User: The target is excreted virulence factor EspC (type VII ESX diderm) from Micromonosporaceae.

Target sequence: MTYISTMPFGPFVAEPPVEAMRQPAAASIQRCYRWLEAASPVLPQVAALAPGLVTAVQQYAAQQYAASLHQSVAVLQTVQHLRATVPGLPAL

Starting nanobody, numbered sequentially: QLQLVESGGGLVQPGGSLRLSCEASGFIFDISISGWYRQAPGKQRELVAYILSSGITRYADSVKGRFTISRDNAKNTVYLQMNSLRPEDTAIYYCAKWELDDNADIGIYWGKGTPVTVSS

Predicted complex (target, then binder):
Amino acid sequence: MTYISTMPFGPFVAEPPVEAMRQPAAASIQRCYRWLEAASPVLPQVAALAPGLVTAVQQYAAQQYAASLHQSVAVLQTVQHLRATVPGLPAL
Amino acid sequence: QLQLVESGGGLVQPGGSLRLSCEASGFIFDISISGWYRQAPGKQRELVAYILSSGITRYADSVKGRFTISRDNAKNTVYLQMNSLRPEDTAIYYCAKWELDDNADIGIYWGKGTPVTVSS
Repeated sequence: MTYISTMPFGPFVAEPPVEAMRQPAAASIQRCYRWLEAASPVLPQVAALAPGLVTAVQQYAAQQYAASLHQSVAVLQTVQHLRATVPGLPAL
Repeated sequence: QLQLVESGGGLVQPGGSLRLSCEASGFIFDISISGWYRQAPGKQRELVAYILSSGITRYADSVKGRFTISRDNAKNTVYLQMNSLRPEDTAIYYCAKWELDDNADIGIYWGKGTPVTVSS
């Protein structure tokens, strides 16, 4: 048997339309930006996150919304690691 | 509607300095990224420097140590101080501003550009 006979008929998950990713990408960028603004006075080293944020903005401008979302989420994941280890950083 | 007006370009000798200004007017959102781009003849537009509202700055490797981006929030103006200018800095310099509106849309706005020529 070379094939799973009951491949899911429902979850042919088409990639979300490009436009459907637009608002999630913008929201993710906004969260990164506001967090960096609040965190910079507390921990100046967070400036190291700026290149990732700017990349996500550039991808957004090129209408690469899925890539932009993935990039900005990666920045947010780094933020969560920082918040777990450095006291006094702002909430997301 | 947001408008960006650049000034300060011109002709300068190698080793000289120029200060570019970008004044923003019109409706401005709280969240923005301001930057300078340049485009030399026959080349792609490239990022030179950017500044976030937090004060975080970054520079292209080709201009680090020679160019400084800064902002005066009271005047809604972003500056690019260009020192130790070289012929390869010759380009049209564009101010750009990224803004996030209340609908979670990101808009990019461009100035018309200000030419800089570095020549003997």

Expert: The structures and binding effects described here, however plausible, are computed rather than measured.

User: Binder Tyr50 touches target Val54, and binder Leu52 touches target Tyr33. Does threonine in place of Tyr50, with tyrosine in place of Leu52, favour binding or disfavour it?

Expert: It strongly disfavours predicted binding, so the starting design remains the current lead. No reliable pose emerges, leaving no contacts to explain why.

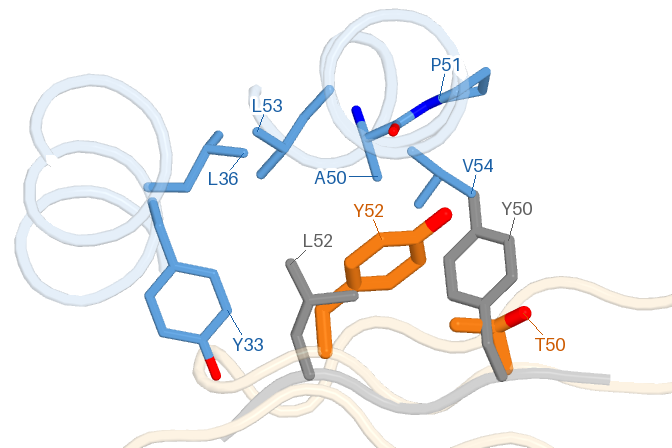
Thr50 and Tyr52 overlaid on the earlier pose near target Tyr33 and Val54, with old side chains gray, new ones orange and target residues blue. These views use one predicted model apiece and draw its polar contacts as dashes; the discussion ignores those that don't recur across predictions.

User: How does this look for binding: serine in place of Asp30, threonine of Ser53, asparagine of Arg58 and leucine of Ile106? Asp30 has no steady partner. On the target, Ser53 hydrogen-bonds to Tyr33 and Glu37, Arg58 meets Ala47 and Pro51, and Ile106 touches Ala26, Ile29 and Tyr60.

Expert: Unremarkable, with predicted binding about unchanged, so the lead stays. Thr53 keeps both partners, probably through its hydroxyl. Asn58 only grazes target Pro51 and Leu106 leaves target Ala26, suggesting the lost contacts matter little.

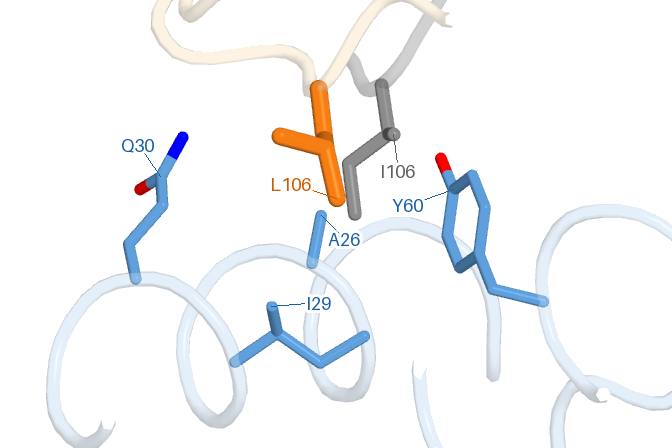
Leucine in place of Ile106, near target Ile29 and Tyr60.

User: Would leucine in place of Ile106, with glutamine in place of Ile108, be considered affinity-maturing? Ile106 lies against target Ala26, Ile29 and Tyr60; Ile108 lacks a steady contact.

Expert: Yes, predicted affinity matures greatly, and this candidate becomes the current lead. In CDR3, Leu106 rests on target Tyr60 and Ala61, while Gln108 brushes Ala61. Binder Ile33 trades target Tyr33 for Val57, and binder Ile56 and Leu100 gain contacts. Better seating may explain it, though neither mutation is isolated.

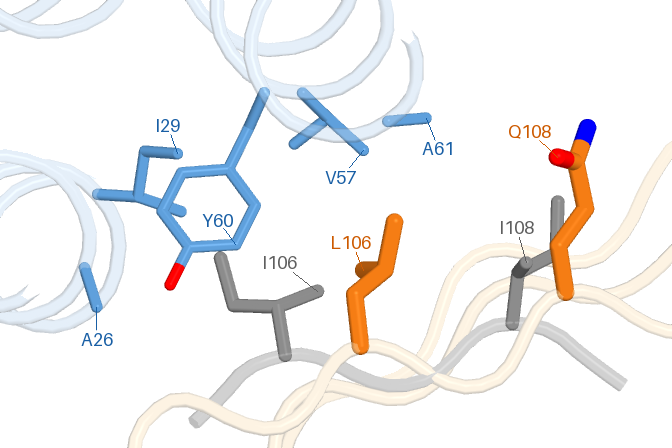
Leu106 and Gln108 near target Tyr60 and Ala61.

User: Does phenylalanine in place of Tyr50, glycine of Ser53, lysine of Ser54 and tyrosine of Arg58 confer improved recognition? In CDR2, Tyr50 touches target Ala50 and Val54, Ser53 bonds to target Tyr33 and Glu37, Ser54 touches that glutamate, and Arg58 meets target Pro51.

Expert: Yes, predicted recognition improves, making this the current lead. Phe50 adds target Pro51, which Tyr58 also touches. The Gly53 and Lys54 backbones bond to target Glu37, and binder framework Tyr37 bonds to target Gln58. Glycine may let the loop approach closely, while phenylalanine plausibly suits the nonpolar patch.

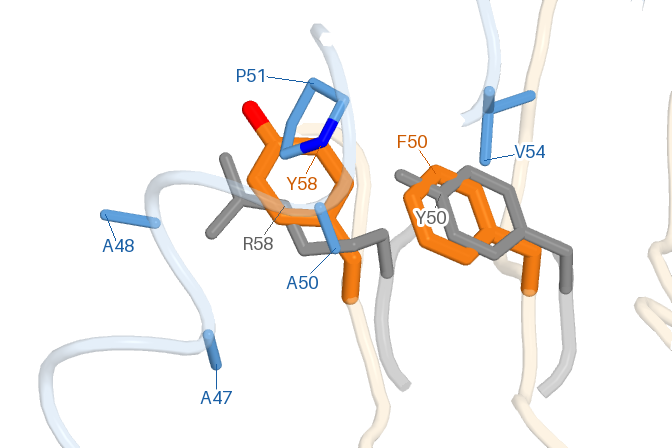
Phe50 and Tyr58 near target Ala50, Pro51 and Val54.

User: With leucine in place of Ile33, Trp98 and Gln108, and methionine in place of Ile56, would the binder lose grip? On the target, Ile33 touches Tyr33, Val54 and Val57; Trp98 touches Val57 and Gln58; Gln108 meets Ala61; and Ile56 spans Leu36, Glu37, Ser40 and Ala47.

Expert: Yes, its modelled grip would loosen sharply. Leu33 loses both target valines, Leu98 loses target Gln58, and Met56 loses target Glu37. Shape seems to matter beyond hydrophobicity.

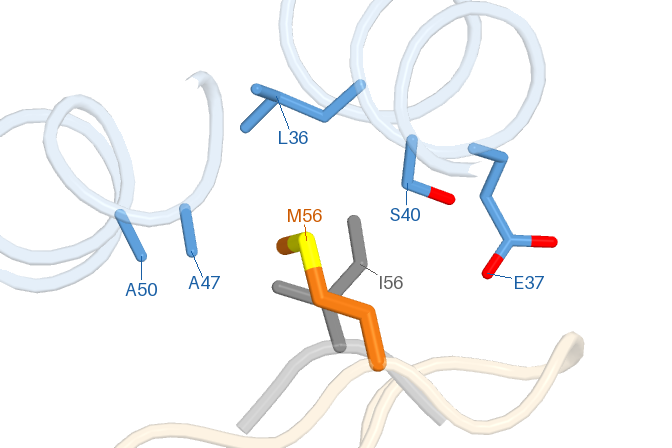
Methionine in place of Ile56, near target Leu36, Ser40 and Ala47.

User: Does tyrosine in place of Ile31, phenylalanine of Ser32, methionine of Gly53 and asparagine of Leu100 favour binding? The first three all contact target Tyr33; Leu100 nestles among target Ala26, Ile29, Gln30 and Tyr60.

Expert: It disfavours predicted binding. The pose shifts, positions 32 and 53 lose their backbone bonds, and Asn100 merely skims target Gln30 and Arg34. A polar amide probably fills leucine's niche poorly.

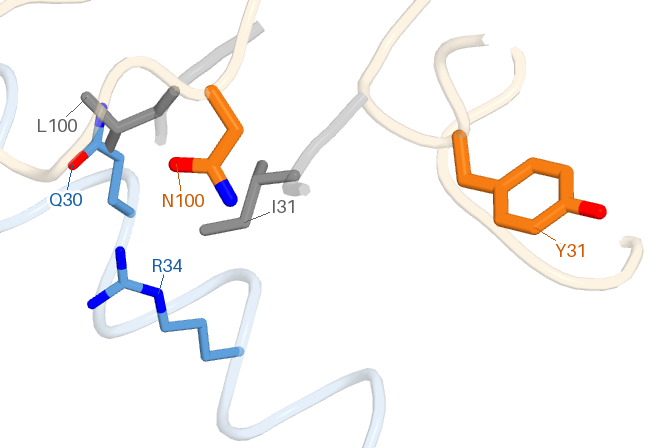
Asn100 and Tyr31 near target Gln30 and Arg34, with the old binder overlaid on the new pose.

User: How does tyrosine in place of Phe50, with valine in place of Gly53, look? Phe50 covers target Ala50, Pro51 and Val54; Gly53 bonds to target Tyr33 and Glu37.

Expert: Poor; computed binding deteriorates. Val53 keeps the backbone bonds, but Tyr50 retains only target Val54, so reduced packing may be responsible.

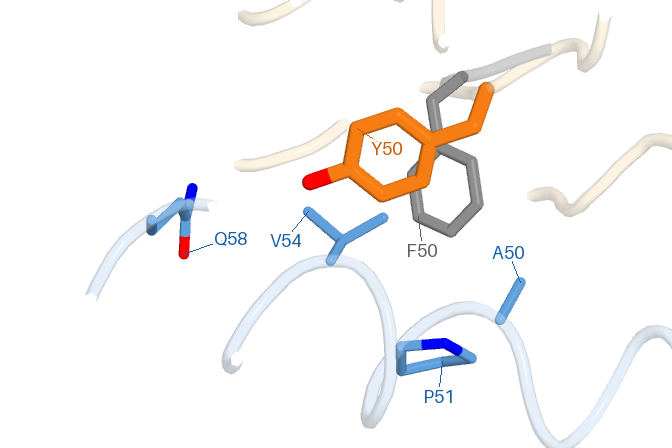
Tyrosine in place of Phe50, near target Pro51 and Val54.

User: Would tyrosine in place of Phe50 mature affinity alongside phenylalanine in place of Leu100? The old residues sit around target Pro51 and Ile29, respectively.

Expert: No, it erodes predicted affinity. Phe100 keeps leucine's partners, while Tyr50 bonds to the target's Ala50 backbone but leaves Pro51. Binder Asp102 also loses its salt bridge to target Arg34, which may contribute.

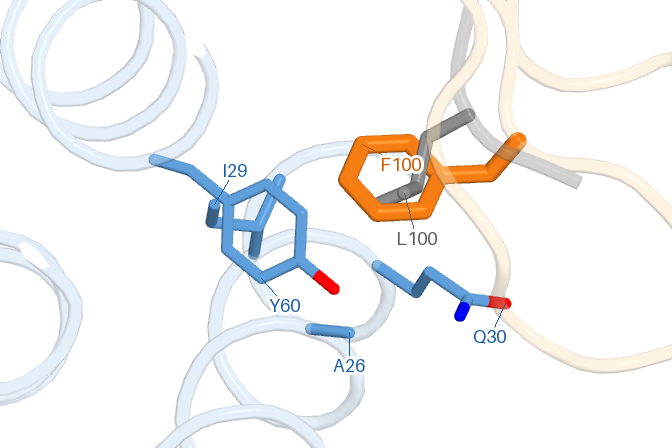
Phenylalanine in place of Leu100, among target Ala26, Ile29, Gln30 and Tyr60.

User: Does arginine in place of Asp30, with tyrosine in place of Phe50, improve recognition? Asp30 has no steady partner; Phe50 covers the target's Pro51 patch.

Expert: No, predicted recognition worsens greatly. Arg30 only grazes target Gln30 and Tyr33, Tyr50 again leaves Pro51, and the bridge to target Arg34 disappears. Added positive charge may be unwelcome near that arginine.

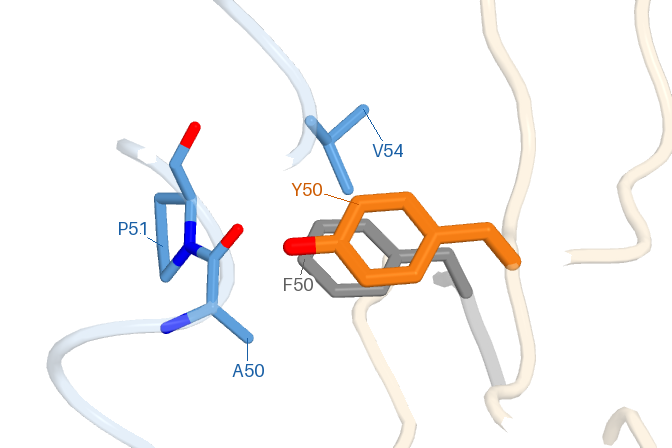
Tyrosine in place of Phe50, beside target Ala50, Pro51 and Val54.

User: Would grip be lost with isoleucine in place of Leu52, serine of both Gly53 and Lys54, and asparagine of Leu106? Binder residues 52 to 54 line target Tyr33 and Glu37; Leu106 touches target Tyr60 and Ala61.

Expert: Yes, the expected grip would loosen markedly. Ile52 and Ser53 keep their partners, but the backbone bonds to target Glu37 vanish, as does the Arg34 bridge. Asn106 loses target Ala61, perhaps being too polar there.

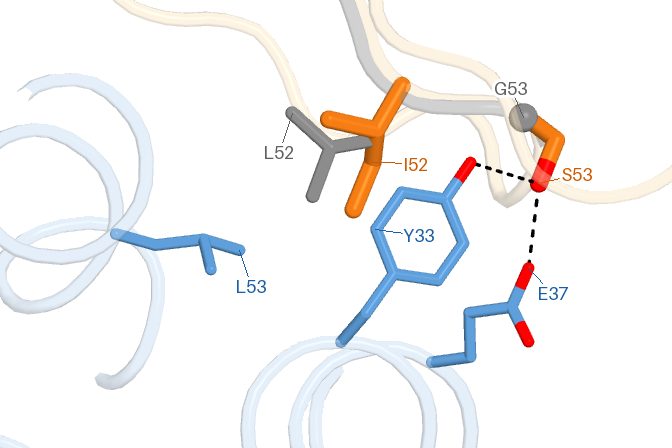
Ile52 and Ser53 near target Tyr33 and Glu37.

User: Does serine in place of Ile31, with tyrosine in place of Trp98, favour binding? Ile31 touches target Gln30 and Tyr33; Trp98 covers target Val57 and Gln58.

Expert: It heavily disfavours modelled binding. Ser31 keeps only target Tyr33, and Tyr98 only target Val57. Binder Leu100 also loses packing. The smaller side chains probably leave the interface underfilled.

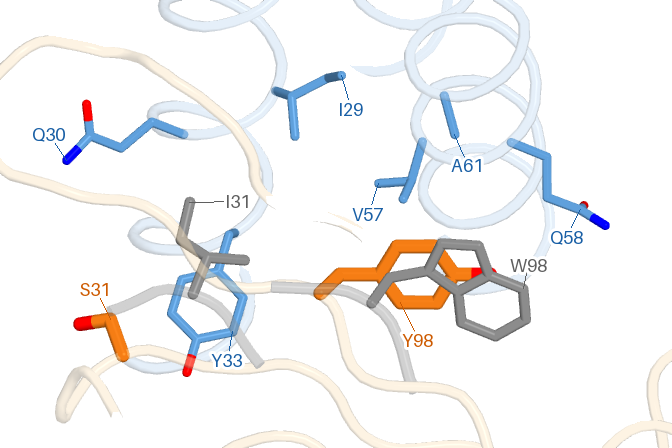
Tyr98 and Ser31 near target Gln30, Tyr33, Val57 and Gln58.

User: How does valine in place of Leu100, with leucine in place of Asp102, look? Leu100 contacts target Ala26, Ile29, Gln30 and Tyr60; Asp102 pairs with target Arg34.

Expert: Very poor; predicted binding deteriorates steeply. Val100 reaches only target Gln30, and uncharged Leu102 cannot form the salt bridge. Lost reach and lost charge could both contribute.

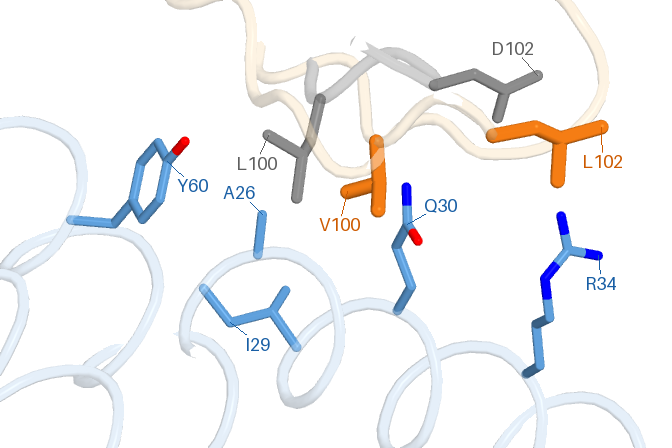
Val100 and Leu102 near target Ile29, Gln30 and Arg34.

User: Would isoleucine in place of Phe50, with valine in place of Tyr58, be affinity-maturing? Both rings touch target Pro51, and Phe50 also meets target Ala50 and Val54.

Expert: No, predicted affinity stays roughly flat, and the lead stands. Ile50 keeps only target Val54, while Val58 holds Pro51. Neither ring seems essential, so lost packing alone hardly explains the Tyr50 candidates.

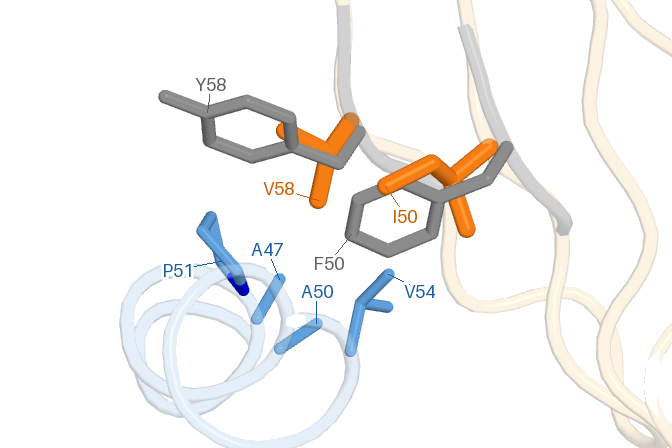
Ile50 and Val58 near target Pro51 and Val54.

User: Does tyrosine in place of Phe50, with arginine in place of Lys54, improve recognition? Phe50 covers the target's Pro51 patch; Lys54 leans on and bonds to target Glu37.

Expert: No, computed recognition worsens severely, although Arg54 adds a bond to the target's Glu37 backbone and Tyr50 trades target Pro51 for a bond to Ala50. The contacts do not explain so large a drop; burying tyrosine's hydroxyl may be costly.

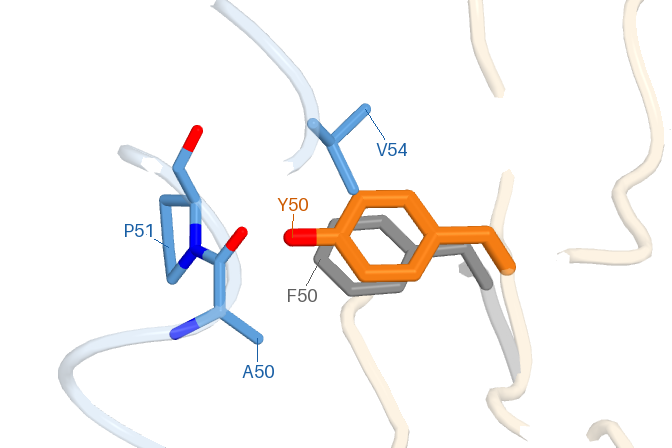
Tyrosine in place of Phe50, facing target Ala50 and Val54.

User: Would grip be lost with valine in place of Ile31, threonine of Ser32, alanine of Gly53 and tryptophan of Ile56? The first three contact target Tyr33; Ile56 spans target Leu36, Glu37, Ser40 and Ala47.

Expert: Yes, predicted grip would loosen greatly. Thr32 and Ala53 preserve the backbone bonds, but Val31 loses target Gln30. Trp56 bonds to target Ser40 while leaving Leu36 and Glu37, possibly being too bulky to settle.

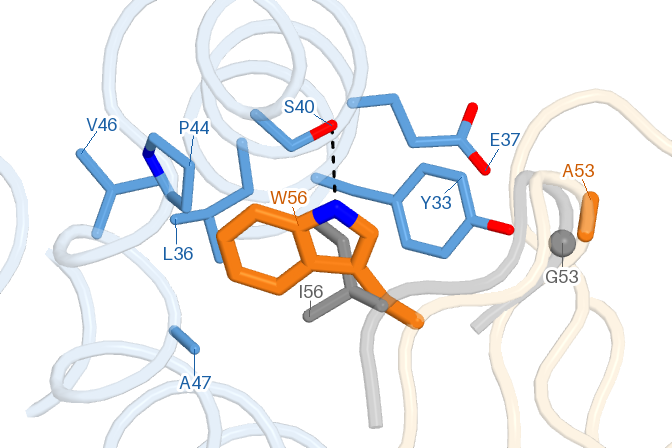
Trp56 and Ala53 near target Leu36, Glu37 and Ser40.

User: Does arginine in place of Ser32, isoleucine of Leu52, glutamate of Asp101 and leucine of Ala104 favour binding? Ser32 and Leu52 contact target Tyr33. Backbone bonds link Asp101 to target Gln30, and Ala104 to target Arg22 and Tyr60.

Expert: It strongly disfavours predicted binding. Arg32 gains a salt bridge to target Glu37 and Ile52 adds target Leu53, but the pose shifts and positions 32, 101 and 104 lose their backbone bonds. Larger side chains may displace the loops.

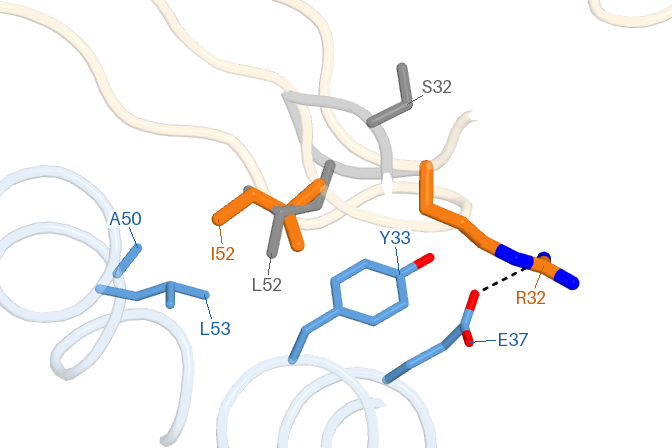
Ile52 and Arg32 near target Tyr33, Glu37 and Leu53.

User: Which candidate is best overall?

Expert: The one carrying Phe50, Gly53, Lys54, Tyr58, Leu106 and Gln108. It is predicted to bind far better than the start, with moderate confidence in its interface.

Final sequence: QLQLVESGGGLVQPGGSLRLSCEASGFIFDISISGWYRQAPGKQRELVAFILGKGITYYADSVKGRFTISRDNAKNTVYLQMNSLRPEDTAIYYCAKWELDDNADLGQYWGKGTPVTVSS

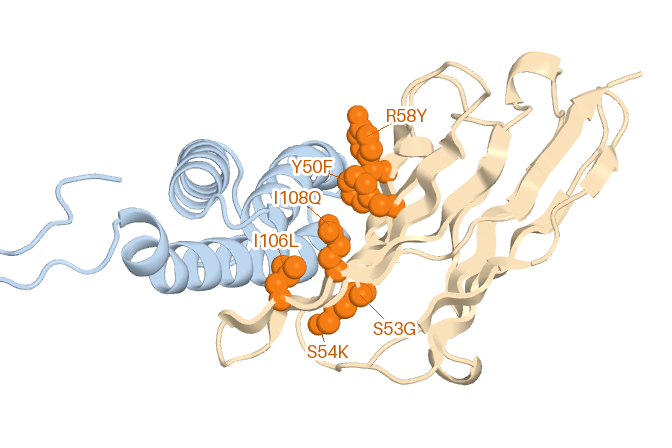
The final complex, with the target pale blue, the binder pale orange and mutated side chains as orange spheres.

User: What does this target want from a binder?

Expert: The predictions favour well-fitted hydrophobic side chains against its helices: binder Ile31, Ile33 and Leu52 around target Tyr33, Ile56 by target Leu36, Trp98 over target Val57, and Leu100 and Leu106 by target Tyr60. Binder position 50 suits phenylalanine and appears to tolerate isoleucine. They also favour backbone bonds from Gly53 and Lys54 to target Glu37, small residues at binder positions 32 and 104, and acidic Asp102 and Asp105 facing target Arg34 and Arg22.

They disfavour tyrosine at binder position 50, polar residues at 100 or 106, shrinking 31, 98 or 100, and enlarging 53 or 56. Since the mutations always come in groups, each of these preferences is an inference.